The surface that the binder covered on RelE, an addiction module toxin from Alphaproteobacteria, had two parts: an exposed strand near the N terminus and a neighbouring helical face that mixed hydrophobic and polar side chains. All structures and binding changes described here were computed, not measured in the lab.

Target sequence: MRRVVWTAEAIANLDSIFTYVAGFNAPAAARLAQRLQTAANSLVEHPERGRAASRGLRELATIHPYLIRYRFSDEAVVILRIRHGAQRPD

Starting design, an 89-residue minibinder: SDPGTEVLLDWREVQDGDIPTVYVDMIEKDLETGEIEKLLTIIVTLDENGNQTLDIKADSEELLAETIAKHPEVIKKVIRQFMIYLANQ

The predicted pose of the binder on its target:
């Protein structure tokens, strides 16, 4: 069974999102952080469902407006980054 | 050049009786050779009374101290996010 592994950058992104939202609504921040983790961890199954992004990478967009950028192999899904989709144009 | 390393968090949840425990292995991967070194394991649990516990284990006290000195913000953020994870199960 494929594993889900997080980079330090992805954990930092998750934590920054939590911290920002918690300044306004701590329970909502906790629910958002949990939803982002659950969405990322769900990639153990059907990791190809994210949209193609830059070379070799994919993005999962199920928790709007956040984008989870990742790559995968038969052995693991590596969660690389989580970002707010509206913060940077391509 | 010295491209450095990548820090990875490889985690699992174990149900021990009624108490969930999360083990987070903090791994350093050499980007040139692909070699890995496990730096430490962060262990977070939530007991029946809602008390959260934390333990951090490494293969030596020296490795533990070096890892904390090198990656203090990563460790802090991992602990916070996995305690939130357990509290919102």
């Amino acid at each position: 069974m494929r594993r889900v592994v997080w980079t330090a950058e992805a954990i930092a992104n998750l934590d920054s999102i939590f911290t920002y939202v918690a300044g306004f609504n701590a329970p909502a921040a906790a629910r958002l952080a949990q939803r982002l983790q659950t969405a990322a961890n769900s990639l153990v199954e059907h990791p190809e469902r994210g949209r193609a992004a830059s070379r070799g990478l994919r993005e999962l967009a199920t928790i709007h407006p956040y984008l989870i950028r990742y790559r995968f192999s038969d052995e693991a899904v590596v969660i690389l980054r989580i970002r707010h989709g509206a913060q940077r144009p391509d | 050049s010295d491209p450095g390393t990548e820090v990875l968090l490889d985690w699992r949840e174990v149900q021990d009786g009624d108490i969930p425990t999360v083990y987070v292995d903090m791994i350093e991967k050499d980007l040139e050779t692909g070699e890995i070194e496990k730096l430490l394991t962060i262990i977070v649990t939530l007991d029946e009374n809602g008390n959260q516990t934390l333990d951090i284990k490494a293969d030596s006290e020296e490795l533990l101290a070096e890892t904390i000195a090198k990656h203090p913000e990563v460790i802090k953020k991992v602990i916070r996010q996995f305690m939130i994870y357990l509290a919102n199960q």

The binder's first strand paired with the target's strand, with binder V7 and L9 forming backbone hydrogen bonds to target A8 and W6, respectively. Along the same edge, binder L8 lay against target V5 and T7, binder D10 formed a salt bridge with target R3, and binder W11 reached target N41. The binder's second helix covered the helical face through its residues V74, K77, V78, R80, Q81, I84, Y85 and N88. Each trial was made on the running best, initially this design, and compared with it.

## Trial 1: R80Q

With R80Q, predicted affinity decreased sharply. R80, on the binder's second helix, had formed a salt bridge with target D15, whereas the shorter, neutral glutamine only grazed target D15 and F18. Binder Q81 also lost its hydrogen bond to that aspartate. New contacts from binder N88 to target A30 and Q34 did not compensate, which suggested that the interactions around target D15 mattered more. The starting design remained the running best.

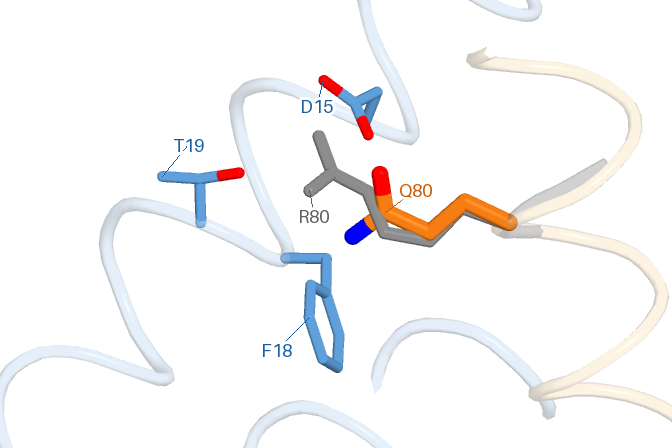
R80Q near target D15, F18 and T19, with the old side chain in gray, the new one in orange and target residues in blue. Throughout, dashed lines are the polar contacts of just the one model drawn; the text counts only contacts that most of the models share.

## Trial 2: L9Y/Y85E

L9Y/Y85E underperformed the running best by a wide margin in silico and was dropped. Tyrosine at binder position 9 kept leucine's backbone bond and its packing against target W6, A8 and I11, but nearby binder V7 lost both its backbone bond and its packing with target A8. On the helix, glutamate gave up most of the contact that binder Y85 had made with target Q37. Either a crowded strand or the missing ring on the helix could have been responsible.

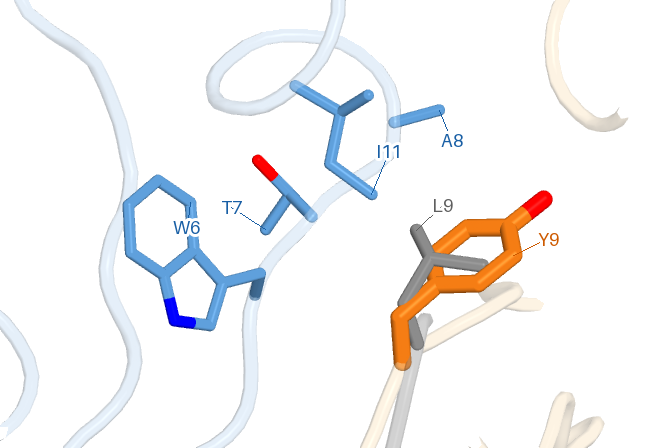
L9Y beside target W6, T7, A8 and I11.

## Trial 3: I84W

Computed binding went down steeply with I84W, so isoleucine stayed. Both side chains rested on target F18 and A30 from the binder's second helix, and binder N88 even gained contact with target A30. The contacts did not explain the drop, although the much larger indole may have fitted this spot poorly.

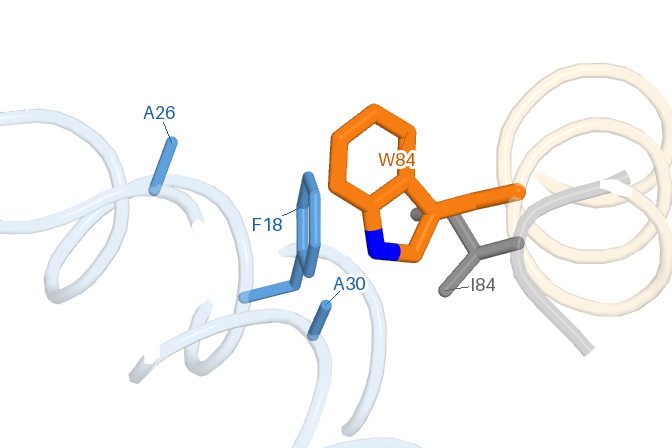
I84W with target F18, A26 and A30.

## Trial 4: V7I/K77N

V7I/K77N outperformed the starting design in silico and became the running best. On the binder's strand, isoleucine kept valine's backbone bond and packing with target A8, adding one carbon while preserving the beta branching that suits strands. On the helix, asparagine still touched target D15 but no longer reached target A12 as lysine had, and binder R80 gained packing against target F18. This trial alone could not divide the credit between the substitutions.

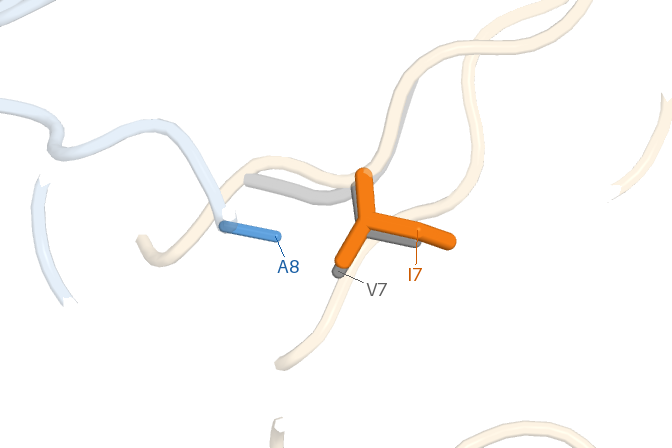
V7I next to target A8.

## Trial 5: D10G/R80E

D10G/R80E was predicted to diminish binding greatly and was not kept. Glycine removed the salt bridge from binder D10 to target R3, along with most of the packing against target V5. Binder R80 had paired with target D15, lain against F18 and hydrogen-bonded to T19; glutamate instead put a negative charge near the aspartate. Repulsion, lost salt bridges and a more flexible strand could all have contributed.

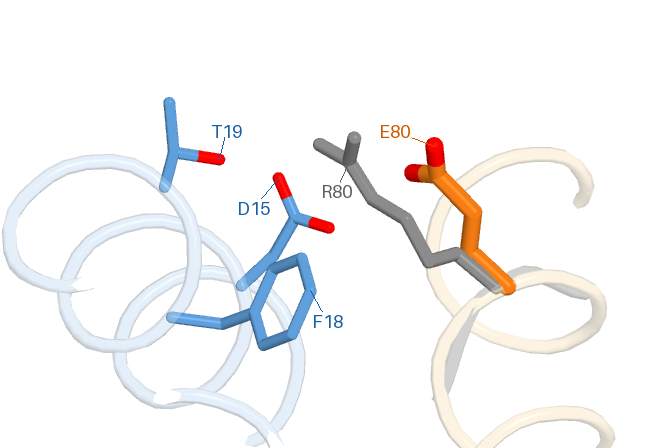
R80E facing target D15, F18 and T19.

## Trial 6: Q81Y/N88M

Predicted affinity decreased markedly with Q81Y/N88M, and the running best stood. Binder Q81 had hydrogen-bonded to target D15, whereas tyrosine engaged target I11, L14 and Q37 and left the aspartate. Methionine at binder position 88 exchanged a hydrogen bond and packing with target Q34 for contact with target A30. Although packing was gained elsewhere, binder N77 lost touch with target D15, and binder R80 with target F18. Disruption around the aspartate was a plausible cause, but neither substitution was tested alone.

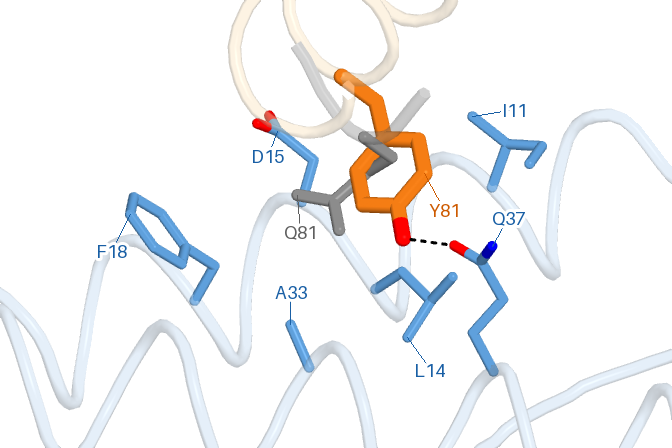
Q81Y among target I11, L14, D15, F18, A33 and Q37.

## Trial 7: N77K

N77K left computed binding about the same, and asparagine was retained. The restored lysine touched target A12 as well as D15. Meanwhile, binder W11 gained a backbone bond to target V4, and binder D10 lost its packing against target V5. Because undoing K77N made little difference, V7I was the likely source of the gain in trial 4.

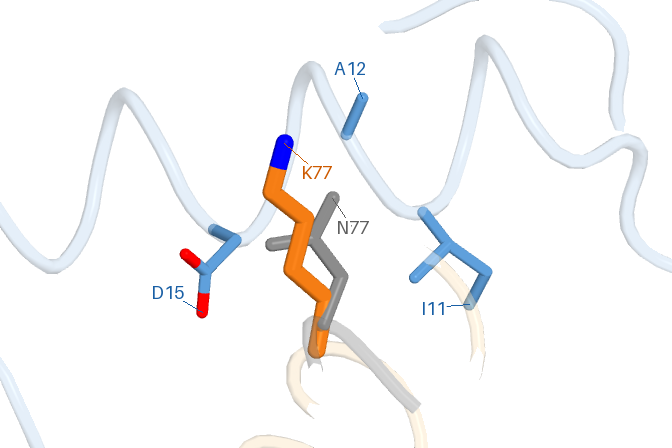
N77K alongside target I11, A12 and D15.

## Trial 8: L9W

L9W underperformed heavily in silico and was set aside. Binder L9 had sat in the middle of the paired strand, bonding to the backbone of target W6 and packing against target W6 and I11. The variant could not be placed reliably on the target, so its contacts were unknown. Tryptophan may have been hard to accommodate where the target's strand met its helix.

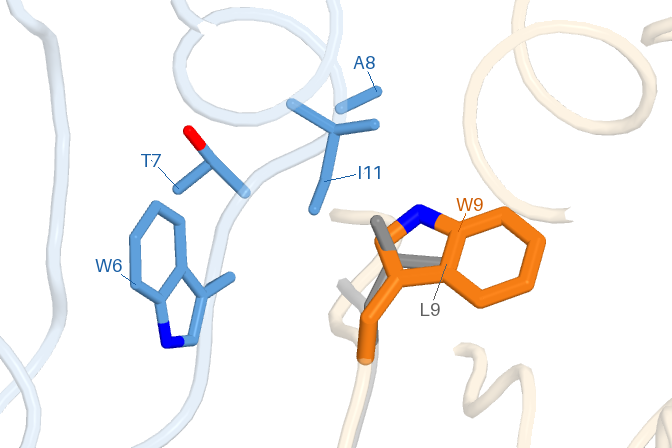
L9W with target W6, T7, A8 and I11.

## Trial 9: L9F

Computed binding went down with L9F, and leucine again stayed. Phenylalanine preserved the backbone bond to target W6, but its packing shifted from target W6 and I11 to A8. Hydrophobic character alone therefore seemed insufficient: a flat, rigid ring probably matched this patch less well than leucine's branched tip.

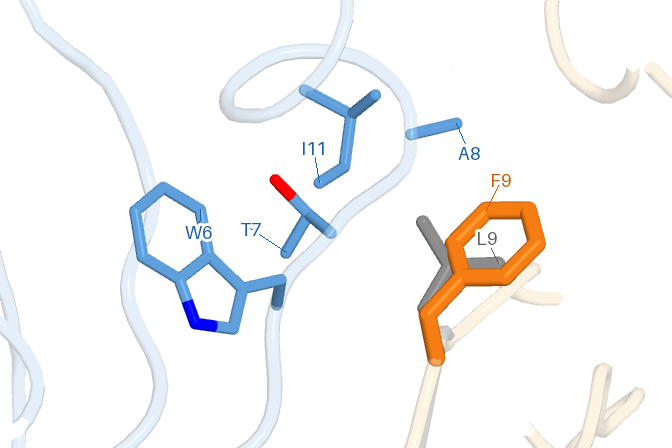
L9F near target W6, T7, A8 and I11.

## Trial 10: F82Q

F82Q was predicted to boost binding and joined V7I/K77N in the running best. F82, on the binder's second helix, had only brushed target I11, whereas glutamine formed a hydrogen bond with target Q37. Amides can both donate and accept hydrogen bonds, which makes two glutamines compatible partners. Binder W11 also gained a backbone bond and packing with target V4, and binder N77 reached target I11, while binder D10 lost contact with target V5. The gain plausibly came from replacing an underused ring with a polar group that had a partner.

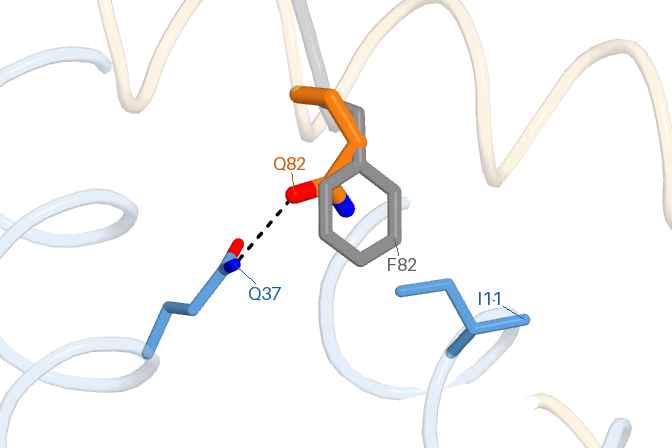
F82Q with target I11 and Q37.

## Trial 11: I7Y/L9I

With I7Y/L9I, predicted affinity decreased steeply, and neither substitution was carried forward. Binder I7 and L9 had held the strand to target A8 and W6 through backbone bonds and packing, but the variant had no dependable modelled position. A bulky ring at position 7, branching closer to the backbone at position 9, or both may have upset the pairing.

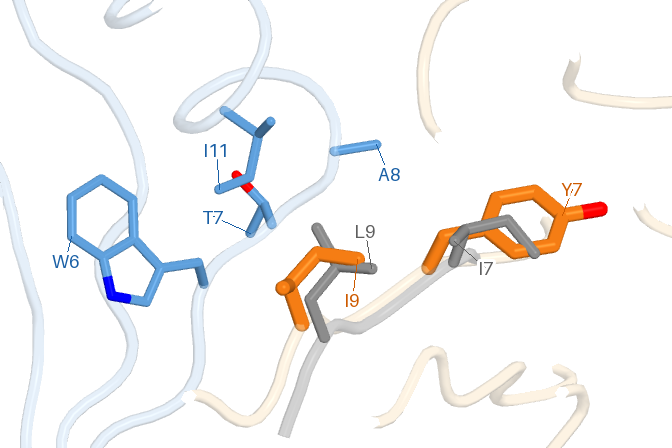
I7Y and L9I beside target W6, T7, A8 and I11.

## Trial 12: I7F

I7F sent computed binding far down and was discarded. Isoleucine had packed against target A8 and bonded to its backbone; phenylalanine lost that bond and only skimmed target T7 and A8. The ring probably kept this end of the binder's strand from approaching closely, an example of how a side-chain substitution can cost a backbone interaction.

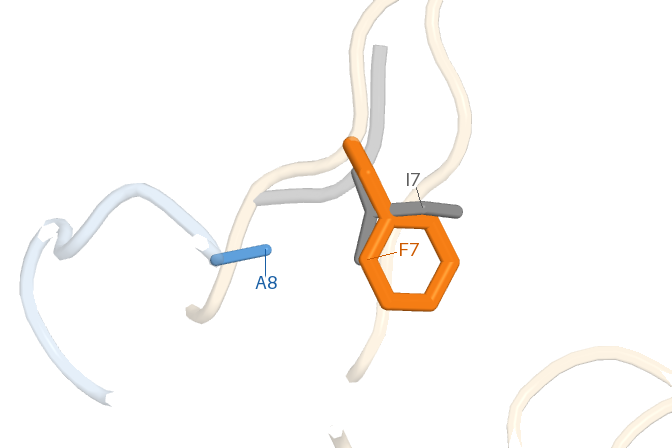
I7F next to target A8.

## Trial 13: D10E/N77Q

D10E/N77Q performed on a par with the running best in silico and was not adopted. Glutamate at binder position 10 preserved the salt bridge to target R3 and added packing against target R3 and V5. Glutamine at position 77 stayed on target D15 while trading target I11 for A12, and binder Q81 also lost contact with target I11. Each substitution lengthened a side chain without changing its functional group, which may explain the tolerance.

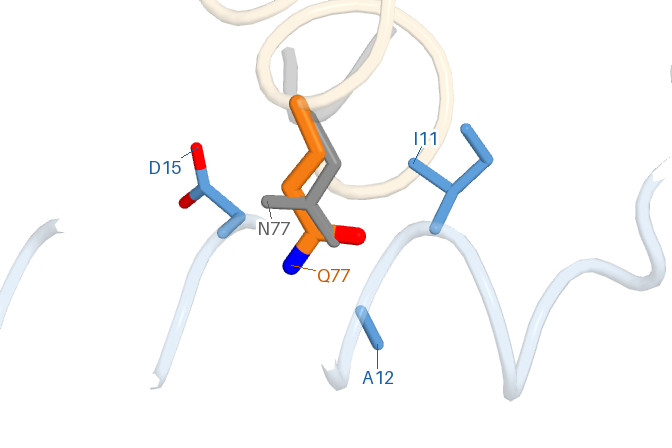
N77Q near target I11, A12 and D15.

## Trial 14: K76R/Q81H

Predicted affinity was essentially unchanged by K76R/Q81H, so the running best stood. Neither lysine nor arginine at binder position 76 made consistent contact with the target. Histidine at position 81 kept glutamine's hydrogen bond to target D15 and its packing against L14, while exchanging target I11 for F18. Binder Y85 gained contact with target T38, but binder V78 left target I11 and binder R80 lost its bond to target T19. Unlike the tyrosine of trial 6, histidine appeared able to take over glutamine's role at the aspartate.

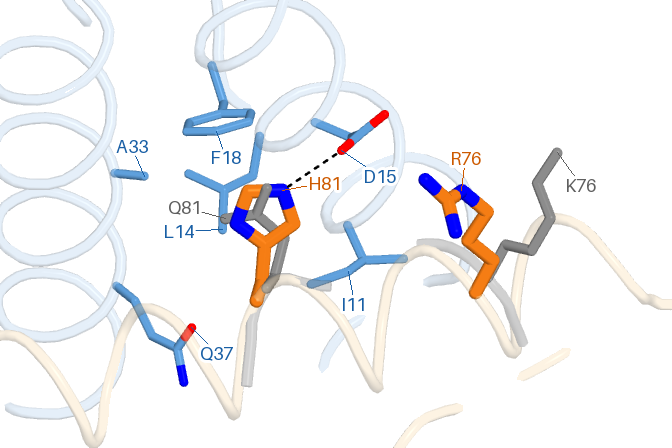
Q81H and K76R with target I11, L14, D15, F18, A33 and Q37.

## Trial 15: N77Q

Computed binding held roughly steady with N77Q alone, and asparagine was kept. As in trial 13, glutamine touched target A12 and D15 where asparagine had touched I11 and D15; binder Y85 also picked up target T38. Position 77 thus seemed to accept several polar side chains, and the similar outcomes with and without D10E implied that it too was close to neutral.

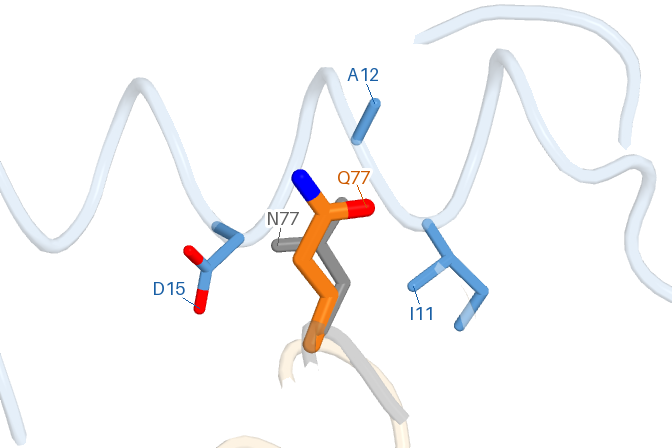
N77Q alongside target I11, A12 and D15.

## Trial 16: L8H/Q81R

L8H/Q81R was predicted to diminish binding severely and was dropped. Binder L8 had covered target V5 and T7, while binder Q81 had nestled against target I11, L14 and D15. The variant's placement was too uncertain to reveal new contacts. Histidine may have weakened the strand's hydrophobic packing, or arginine may have been too long for its site despite a charge complementary to target D15.

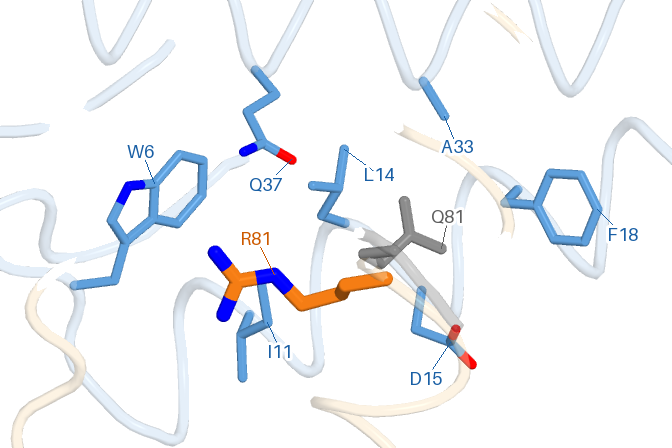
Q81R, with the variant laid onto the earlier design's pose, among target W6, I11, L14, D15, F18, A33 and Q37.

## Trial 17: L9W/D10W

L9W/D10W underperformed in silico and was not kept. Unlike in trial 8, tryptophan at binder position 9 could be placed, and it retained leucine's contacts with target W6 and I11. Tryptophan at position 10 lay against target R3 and V5 but could not form aspartate's salt bridge. Despite some gains along the helix, binder I7 and V74 both lost hold of target A8. The missing backbone bond at position 7 echoed trial 2, suggesting that a large ring at position 9 could displace its neighbour, though the lost charge may also have counted.

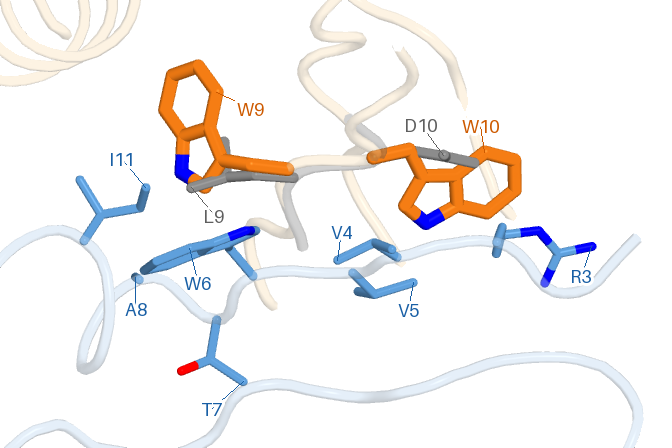
L9W and D10W with target R3, V4, V5, W6, T7, A8 and I11.

## The resulting design

The best design overall was that of trial 10, which carried V7I/K77N/F82Q and far outperformed the start in silico, with a confidently predicted interface.

Final sequence: SDPGTEILLDWREVQDGDIPTVYVDMIEKDLETGEIEKLLTIIVTLDENGNQTLDIKADSEELLAETIAKHPEVIKNVIRQQMIYLANQ

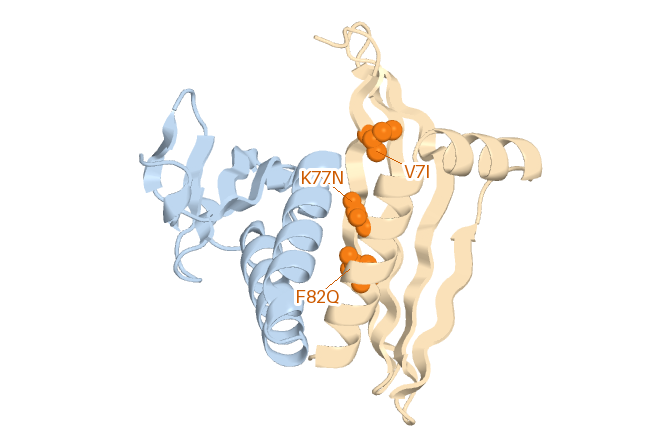
The whole final complex, with the target in pale blue, the binder in pale orange and the side chains that differ from the start as orange spheres.

Along the target's strand, the predictions favored continuous backbone pairing supported by aliphatic side chains: isoleucine at binder position 7 against target A8, and leucine at position 9 against target W6 and I11. Binder L8 and W11 completed this edge, together with an acidic residue at position 10 facing target R3.

On the helical face, they favored arginine at binder position 80 and a compact hydrogen-bond donor, glutamine or histidine, at 81, both directed at target D15. Glutamine at binder position 82 suited target Q37, and isoleucine at 84 suited target F18 and A30, while position 77 accepted lysine, asparagine or glutamine. Binder Y85 and N88 also lay in the interface but were never varied alone. The changes to avoid, according to the predictions, were aromatic rings at binder positions 7 and 9, tryptophan at 84, and loss of the positive charge at 80.